The target is a cold-shock protein.

Target sequence: MATGTVKWFNTTKGYGFIQPDGGGKDVFVHASAVERAGMGPLQEGQRIQFEEARDQRTGKTAASDLQAV

Starting antibody Fv, with heavy chain (HC) and light chain (LC) each numbered sequentially: VH: QVQLQESGPGLVKPSQTLSLTCSFSGFSLSASESSVGWIRQPSGKGLEWLAHIYYNDKKVYNPSLKSRLTISKDTSKNQVSLKITSVTAADTAVYFCAHAGEDIFVMAYWGQGTLVTVSS VL: DIQMTQSTSSLSASVGDRVTITCRASQSVKQGLNWYQQKPGKAVKLLIYYISSLLSGVPSRFSGSGSGTDYTLTISSLQQEDFATYFCQQDLTDVDTFGQGTKLEIK

The predicted pose of the binder on its target:
Amino acid sequence: MATGTVKWFNTTKGYGFIQPDGGGKDVFVHASAVERAGMGPLQEGQRIQFEEARDQRTGKTAASDLQAV
Amino acid sequence: QVQLQESGPGLVKPSQTLSLTCSFSGFSLSASESSVGWIRQPSGKGLEWLAHIYYNDKKVYNPSLKSRLTISKDTSKNQVSLKITSVTAADTAVYFCAHAGEDIFVMAYWGQGTLVTVSS
Amino acid sequence: DIQMTQSTSSLSASVGDRVTITCRASQSVKQGLNWYQQKPGKAVKLLIYYISSLLSGVPSRFSGSGSGTDYTLTISSLQQEDFATYFCQQDLTDVDTFGQGTKLEIK
């Protein structure tokens, strides 16, 4: 479980990025992960907890198991 | 396999409405978080984005052309259409459709393009 | 709207050269910066997305970098098949914007 800050999220396109604490590459986040977490649209600057997981449908690594901080 | 193919009239007279169709396979605009966009390229010039239509029927247009553009989809036929009203010689270009899929949300799949010439 | 500028319209190089193509945005595009390749009479191909991610099947000699308003596409050792026009594109906002293109020509 990692913590980071939402860098940006586009509700029309359905994706965005989380900047992890401690540095490293920004992590892709899909609108479906936000919906599964029961959250409203992510906001720039929002603090969030997440796991990095491979999406089995696409093979892409993305943020999952989102939780409010 | 994602594939897209553009079709259009080839030649259009000034002041008429240009109608374009993008036929695609390998994805659906009703069941996935994806989009189809239209992009044009005048001969020897760069790429100009025209519009996107999303799976949920959200539509976004190039602001400089918005009053002349209409994008629509027919999900039962796997088609997206673009209309451009009141065409002039400036609308002569190769027209492409492209798909931004739910895997990366970037236009990774493009058609080959169709040339439209606006001439008297 | 965010404007994308590729200040070099054409660039001559030889096979084996290291080539850098630049793109400047009128404001930060964050991760929403992509690079495309187009050869004459051919479909447009996505090369790099989200600044630096290579699309599957794109040769590793291609790389992307940048942040804020300044972005680059680098070809580490130019091959014959790399002579093409290269476009940057921002998709941070709902309105997509392309740079004007940089044509890479054989010297």

All structures and changes in binding described here are computed by a model, not measured.

The first mutant, HC E33Y, ranks far better than the starting design. In CDR-H1, Glu33 hydrogen-bonds to target His30 but holds its negative charge near Glu35, on the target's helix. Tyrosine instead hydrogen-bonds to that glutamate and lies against target Lys13, Gly14, His30 and Ala31. The gain probably comes from relieving repulsion while covering more surface. Elsewhere, HC Asp103 picks up a salt bridge to target Arg57. This mutant becomes the parent, the design on which further mutations are made.

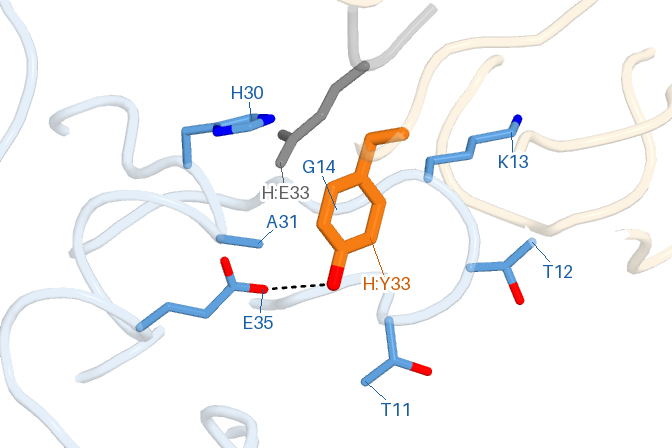
HC E33Y, with the old side chain in gray, the new one in orange, and target residues including His30, Ala31 and Glu35 in blue. These views use one predicted model apiece and draw its polar contacts as dashes; the text counts only contacts that most of the models share.

With LC L92E, predicted binding is weaker. This CDR-L3 position keeps its backbone hydrogen bond to target Asn10, but the contact that leucine makes with target Trp8 disappears. A carboxylate prefers water and is presumably a poor partner for an indole ring. Leucine stays in the parent.

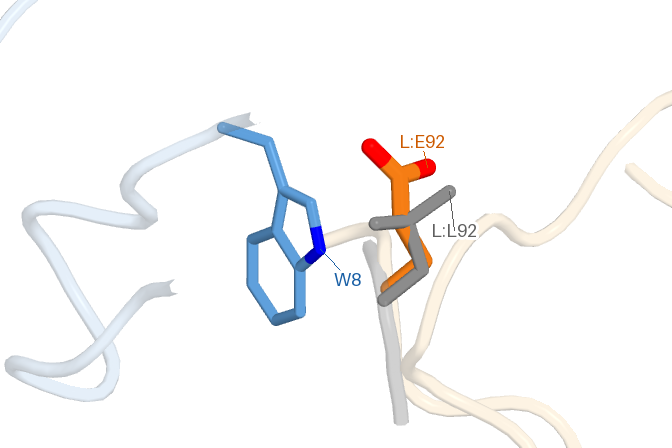
LC L92E beside target Trp8.

LC G32R is far less likely to bind, by the model. In CDR-L1, Gly32 only grazes target Trp8. The arginine mutant cannot be placed reliably on the target, so there are no new contacts to inspect. One plausible reading is that a long, charged side chain has no room beside the target's aromatic residues. The mutation is dropped.

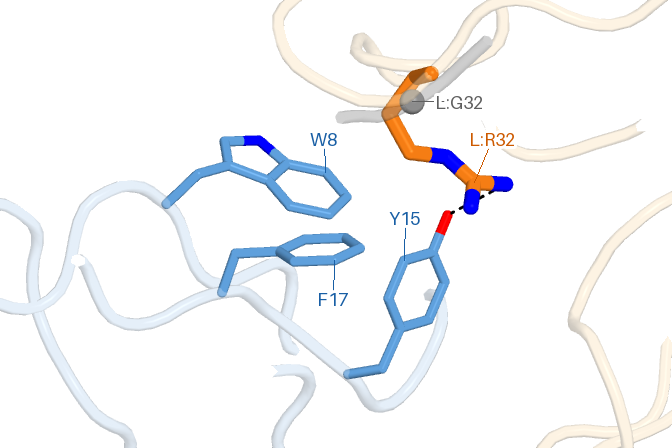
LC G32R with target Trp8, Tyr15 and Phe17.

Combining HC Y33G with LC K30G gives a mutant that ranks far worse. In the parent, HC Tyr33 reaches the target's helix, while LC Lys30 in CDR-L1 rests against target Lys7 and Trp8 and forms a salt bridge with target Glu44. The glycines remove both side chains, and the model finds no convincing complex. Losing support on both chains may be the cause, though the share of each mutation is unknown. The parent is kept.

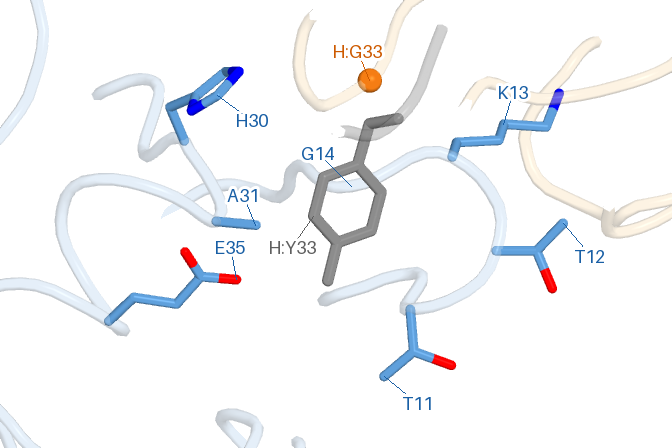
HC Y33G near target Lys13, Gly14, His30, Ala31 and Glu35.

LC Y50S is predicted to be harmful. From CDR-L2, Tyr50 spreads across Tyr15, Phe17, Phe28 and Lys60 on the target's strands, whereas serine reaches only target Phe17. The salt bridge from HC Asp103 to target Arg57 is also lost. A broad aromatic patch seems to need a broad side chain over it, and the tyrosine is retained.

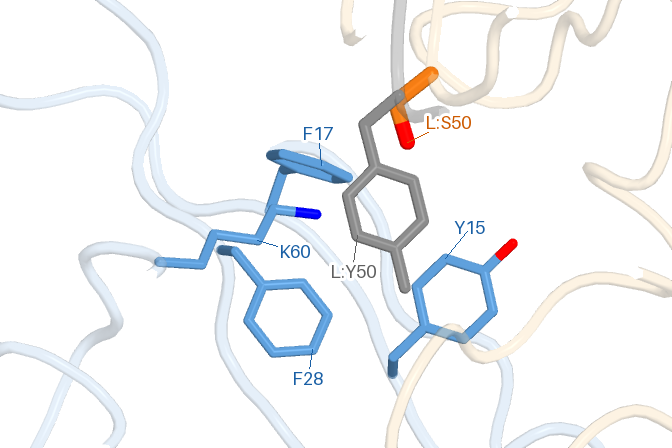
LC Y50S opposite target Tyr15, Phe17, Phe28 and Lys60.

Predicted affinity is higher with LC L92Y. Like leucine, tyrosine leans on target Trp8 and makes a backbone hydrogen bond to target Asn10, so the contacts alone do not explain the gain. An aromatic ring may simply fit the indole better, which would agree with the order at this position: tyrosine, then leucine, then glutamate. LC Tyr92 joins HC Tyr33 in the parent.

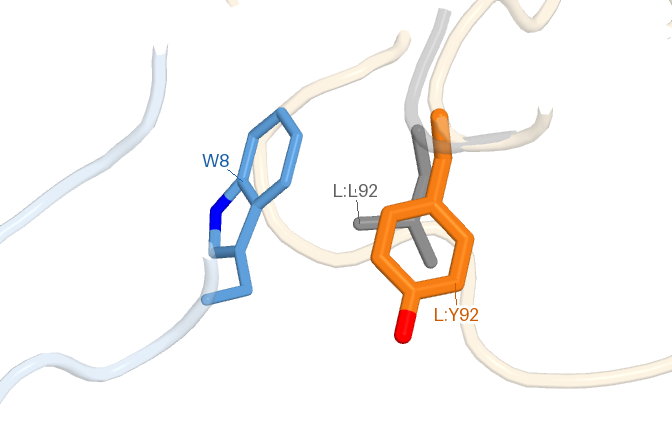
LC L92Y next to target Trp8.

HC F105L ranks better than that parent. In CDR-H3, Phe105 touches target Tyr15, Phe28 and His30, and leucine keeps the first and last of these. Its neighbors shift as well: HC Glu102 gains a backbone hydrogen bond to target His30, HC Asp103 settles against target Arg57, and HC Tyr33 trades packing against target Lys13 for packing against Glu35. The smaller side chain may let the surrounding loops seat more comfortably. The mutation is carried forward.

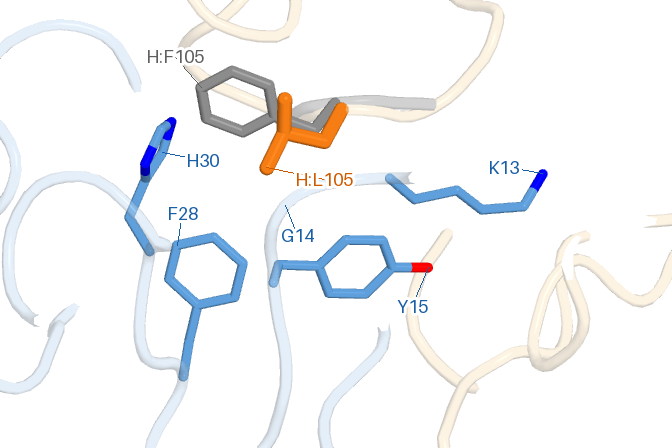
HC F105L among target Tyr15, Phe28 and His30.

The reversion HC Y33E makes predicted binding far weaker. Glutamate still meets target Gly14, His30 and Ala31, but tyrosine's hydrogen bond and packing with target Glu35 are gone. Filling part of the space appears insufficient when the side chain brings a negative charge toward an acidic site. This mirrors the first mutant in a different background, and the parent keeps tyrosine.

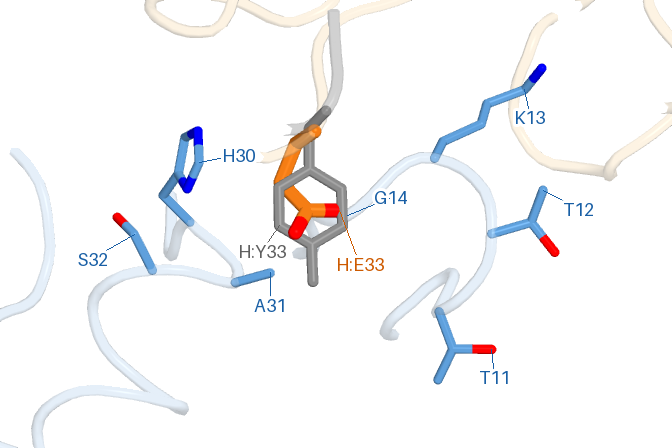
HC Y33E with target Gly14, His30 and Ala31.

Together, LC Y92L and LC T93N rank worse. Leucine preserves the contacts with target Trp8 and Asn10. Next door in CDR-L3, Asn93 makes backbone hydrogen bonds to target Asn10 and Lys13, which threonine only brushes, and LC Asp91 gains a salt bridge to the same lysine. Extra polar contacts evidently do not guarantee a better rank. The earlier comparison at LC position 92 points to the lost tyrosine as a likely cost, but the asparagine's own effect is unresolved. Neither is adopted.

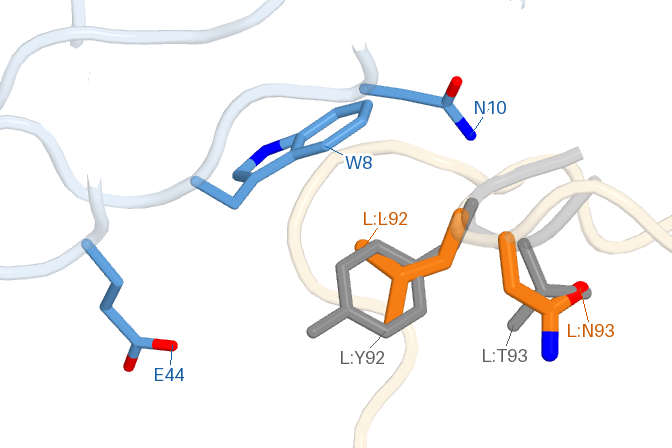
LC Y92L and LC T93N with target Trp8, Asn10 and Glu44.

Predicted affinity is far lower for the pair LC D91N and LC D94R. In CDR-L3, Asp91 lies against target Lys13 and hydrogen-bonds to target Tyr15, and asparagine keeps both interactions. LC Asp94 hydrogen-bonds to target Asn10 and Thr12, bonds that arginine exchanges for a backbone bond to target Lys13. Removing two negative charges and adding a positive one near this lysine is probably unfavorable, although neither mutation is tested alone. Both aspartates remain.

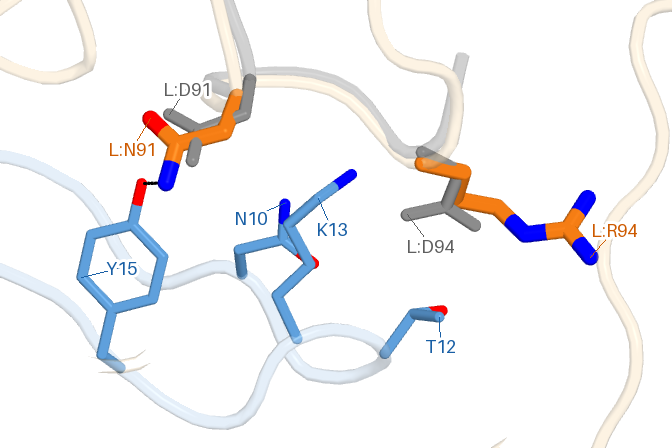
LC D91N and LC D94R alongside target Asn10, Thr12, Lys13 and Tyr15.

HC D103Q with LC Q31N is predicted to be harmless, ranking about level with the parent. In CDR-H3, glutamine contacts target Arg57 as aspartate does. In CDR-L1, asparagine maintains the hydrogen bonds to target Trp8 and Asp26 and the packing against target Trp8 and Phe17, and adds a bond to target Lys7. Largely preserved contacts fit the unchanged rank, though opposing effects could also cancel. The parent stands.

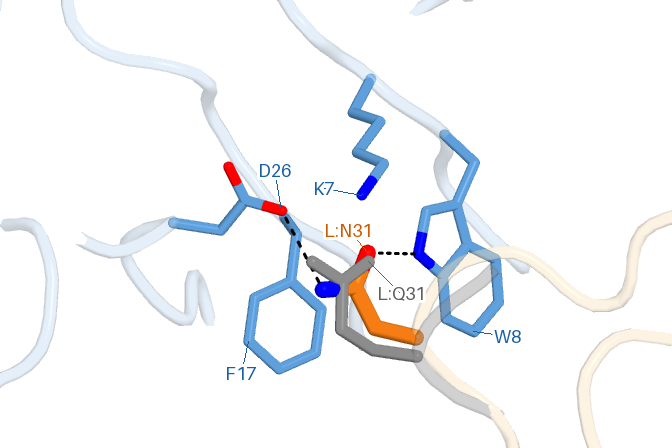
LC Q31N among target Lys7, Trp8, Phe17 and Asp26.

The mutant carrying LC K30G and LC Y92L is less likely to bind, by the model. Glycine gives up the salt bridge to target Glu44 and the contact with target Lys7, and scarcely reaches target Trp8. LC Leu92 still touches that tryptophan, but LC Gln31 loses its hydrogen bond to it. Thinner coverage of the indole may explain the decline. Since leucine already ranks below tyrosine, the lysine's value remains uncertain. The pair is set aside.

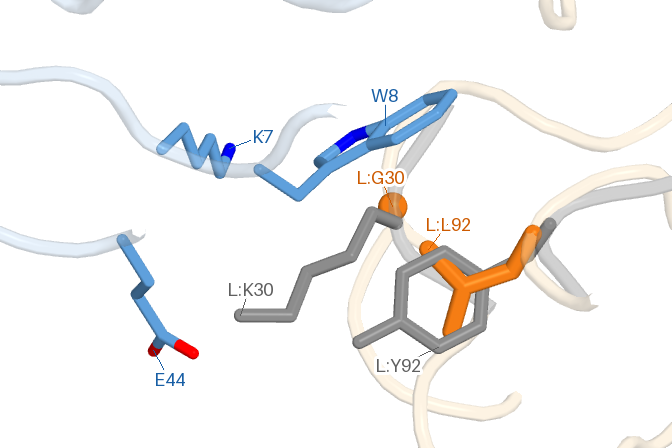
LC K30G and LC Y92L around target Lys7, Trp8 and Glu44.

HC Y33T plus LC D91I lowers predicted affinity. Threonine touches only target His30, leaving behind tyrosine's contacts with target Gly14, Ala31 and Glu35. Isoleucine fits against target Lys13 and Tyr15 with a backbone hydrogen bond to the latter, but offers no charge to complement the lysine. Either change could be responsible, and neither enters the parent.

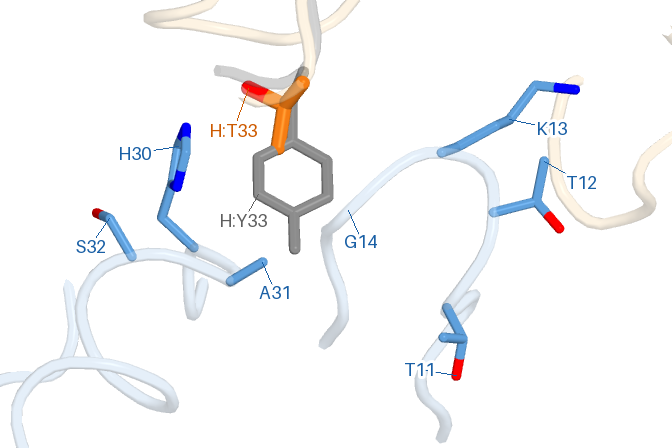
HC Y33T near target Gly14, His30 and Ala31.

HC Y33D ranks far worse. Of tyrosine's partners, aspartate retains only target His30. It seems to combine two drawbacks, being too short to reach the target's helix and, like glutamate, carrying the same charge as target Glu35. A new hydrogen bond from HC Tyr54 to target Lys13 does not make up the difference, and the parent is unchanged.

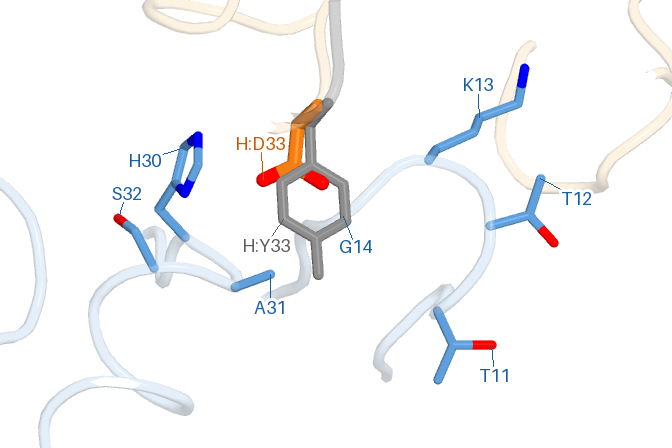
HC Y33D beside target Gly14, His30 and Ala31.

HC E102G and LC G32A are jointly predicted to be helpful. In CDR-H3, glycine keeps the backbone hydrogen bond to target His30 but loses glutamate's salt bridge to target Arg57. In CDR-L1, alanine presses against target Trp8, which glycine hardly reaches. Elsewhere, LC Asp91 gains a salt bridge to target Lys13, LC Lys30 loses its bridge to target Glu44, and HC Asp103 leaves target Arg57 and sits near the like charge of target Asp55. A methyl group may fill a gap too small for arginine, but the contact changes are mixed and neither mutation can be credited alone. Both are kept.

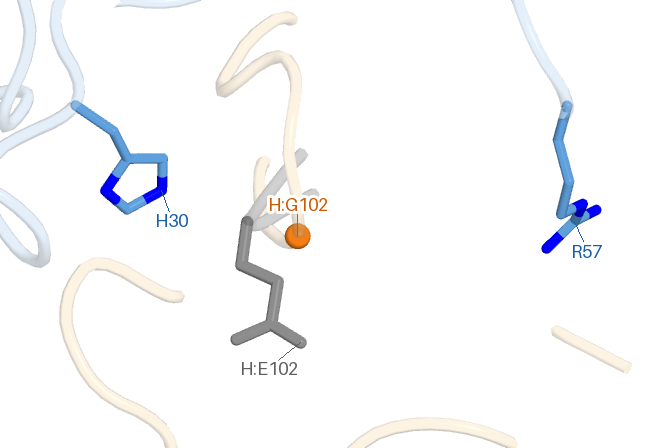
HC E102G with target His30 and Arg57.

This mutant is the best of the series and ranks far better than the start. It carries HC E33Y, E102G and F105L together with LC G32A and L92Y.

Final design: VH: QVQLQESGPGLVKPSQTLSLTCSFSGFSLSASYSSVGWIRQPSGKGLEWLAHIYYNDKKVYNPSLKSRLTISKDTSKNQVSLKITSVTAADTAVYFCAHAGGDILVMAYWGQGTLVTVSS VL: DIQMTQSTSSLSASVGDRVTITCRASQSVKQALNWYQQKPGKAVKLLIYYISSLLSGVPSRFSGSGSGTDYTLTISSLQQEDFATYFCQQDYTDVDTFGQGTKLEIK

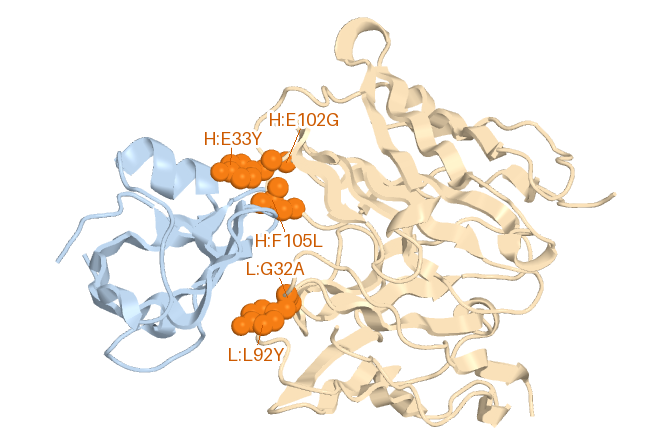
The final complex, with the target in pale blue, the binder in pale orange, and side chains that differ from the start as orange spheres.

Against this target, the predictions favor covering the exposed aromatic residues of the strands. Tyrosine at LC 50 spans target Tyr15, Phe17 and Phe28, and tyrosine at LC 92 lies against target Trp8. Around that tryptophan, LC 32 suits a very small residue, and LC 31 appears to accept either amide side chain for bonding to target Asp26. At the target's helix, the clearest preference is tyrosine at HC 33, which is large, uncharged and able to hydrogen-bond to target Glu35. Near target His30, leucine is preferred to phenylalanine at HC 105, while HC 102 can make its bond through the backbone alone.

Along the target's stretch from Asn10 to Lys13, the predictions favor an acidic CDR-L3. LC Asp91 and Asp96 pair with the lysine, and LC Asp94 bonds to target Asn10 and Thr12, although their separate contributions are untested. The changes to avoid are an acid at HC 33 or LC 92, a small side chain at LC 50 and probably at HC 33, a bulky charged residue at LC 32, and a shift toward positive charge facing target Lys13.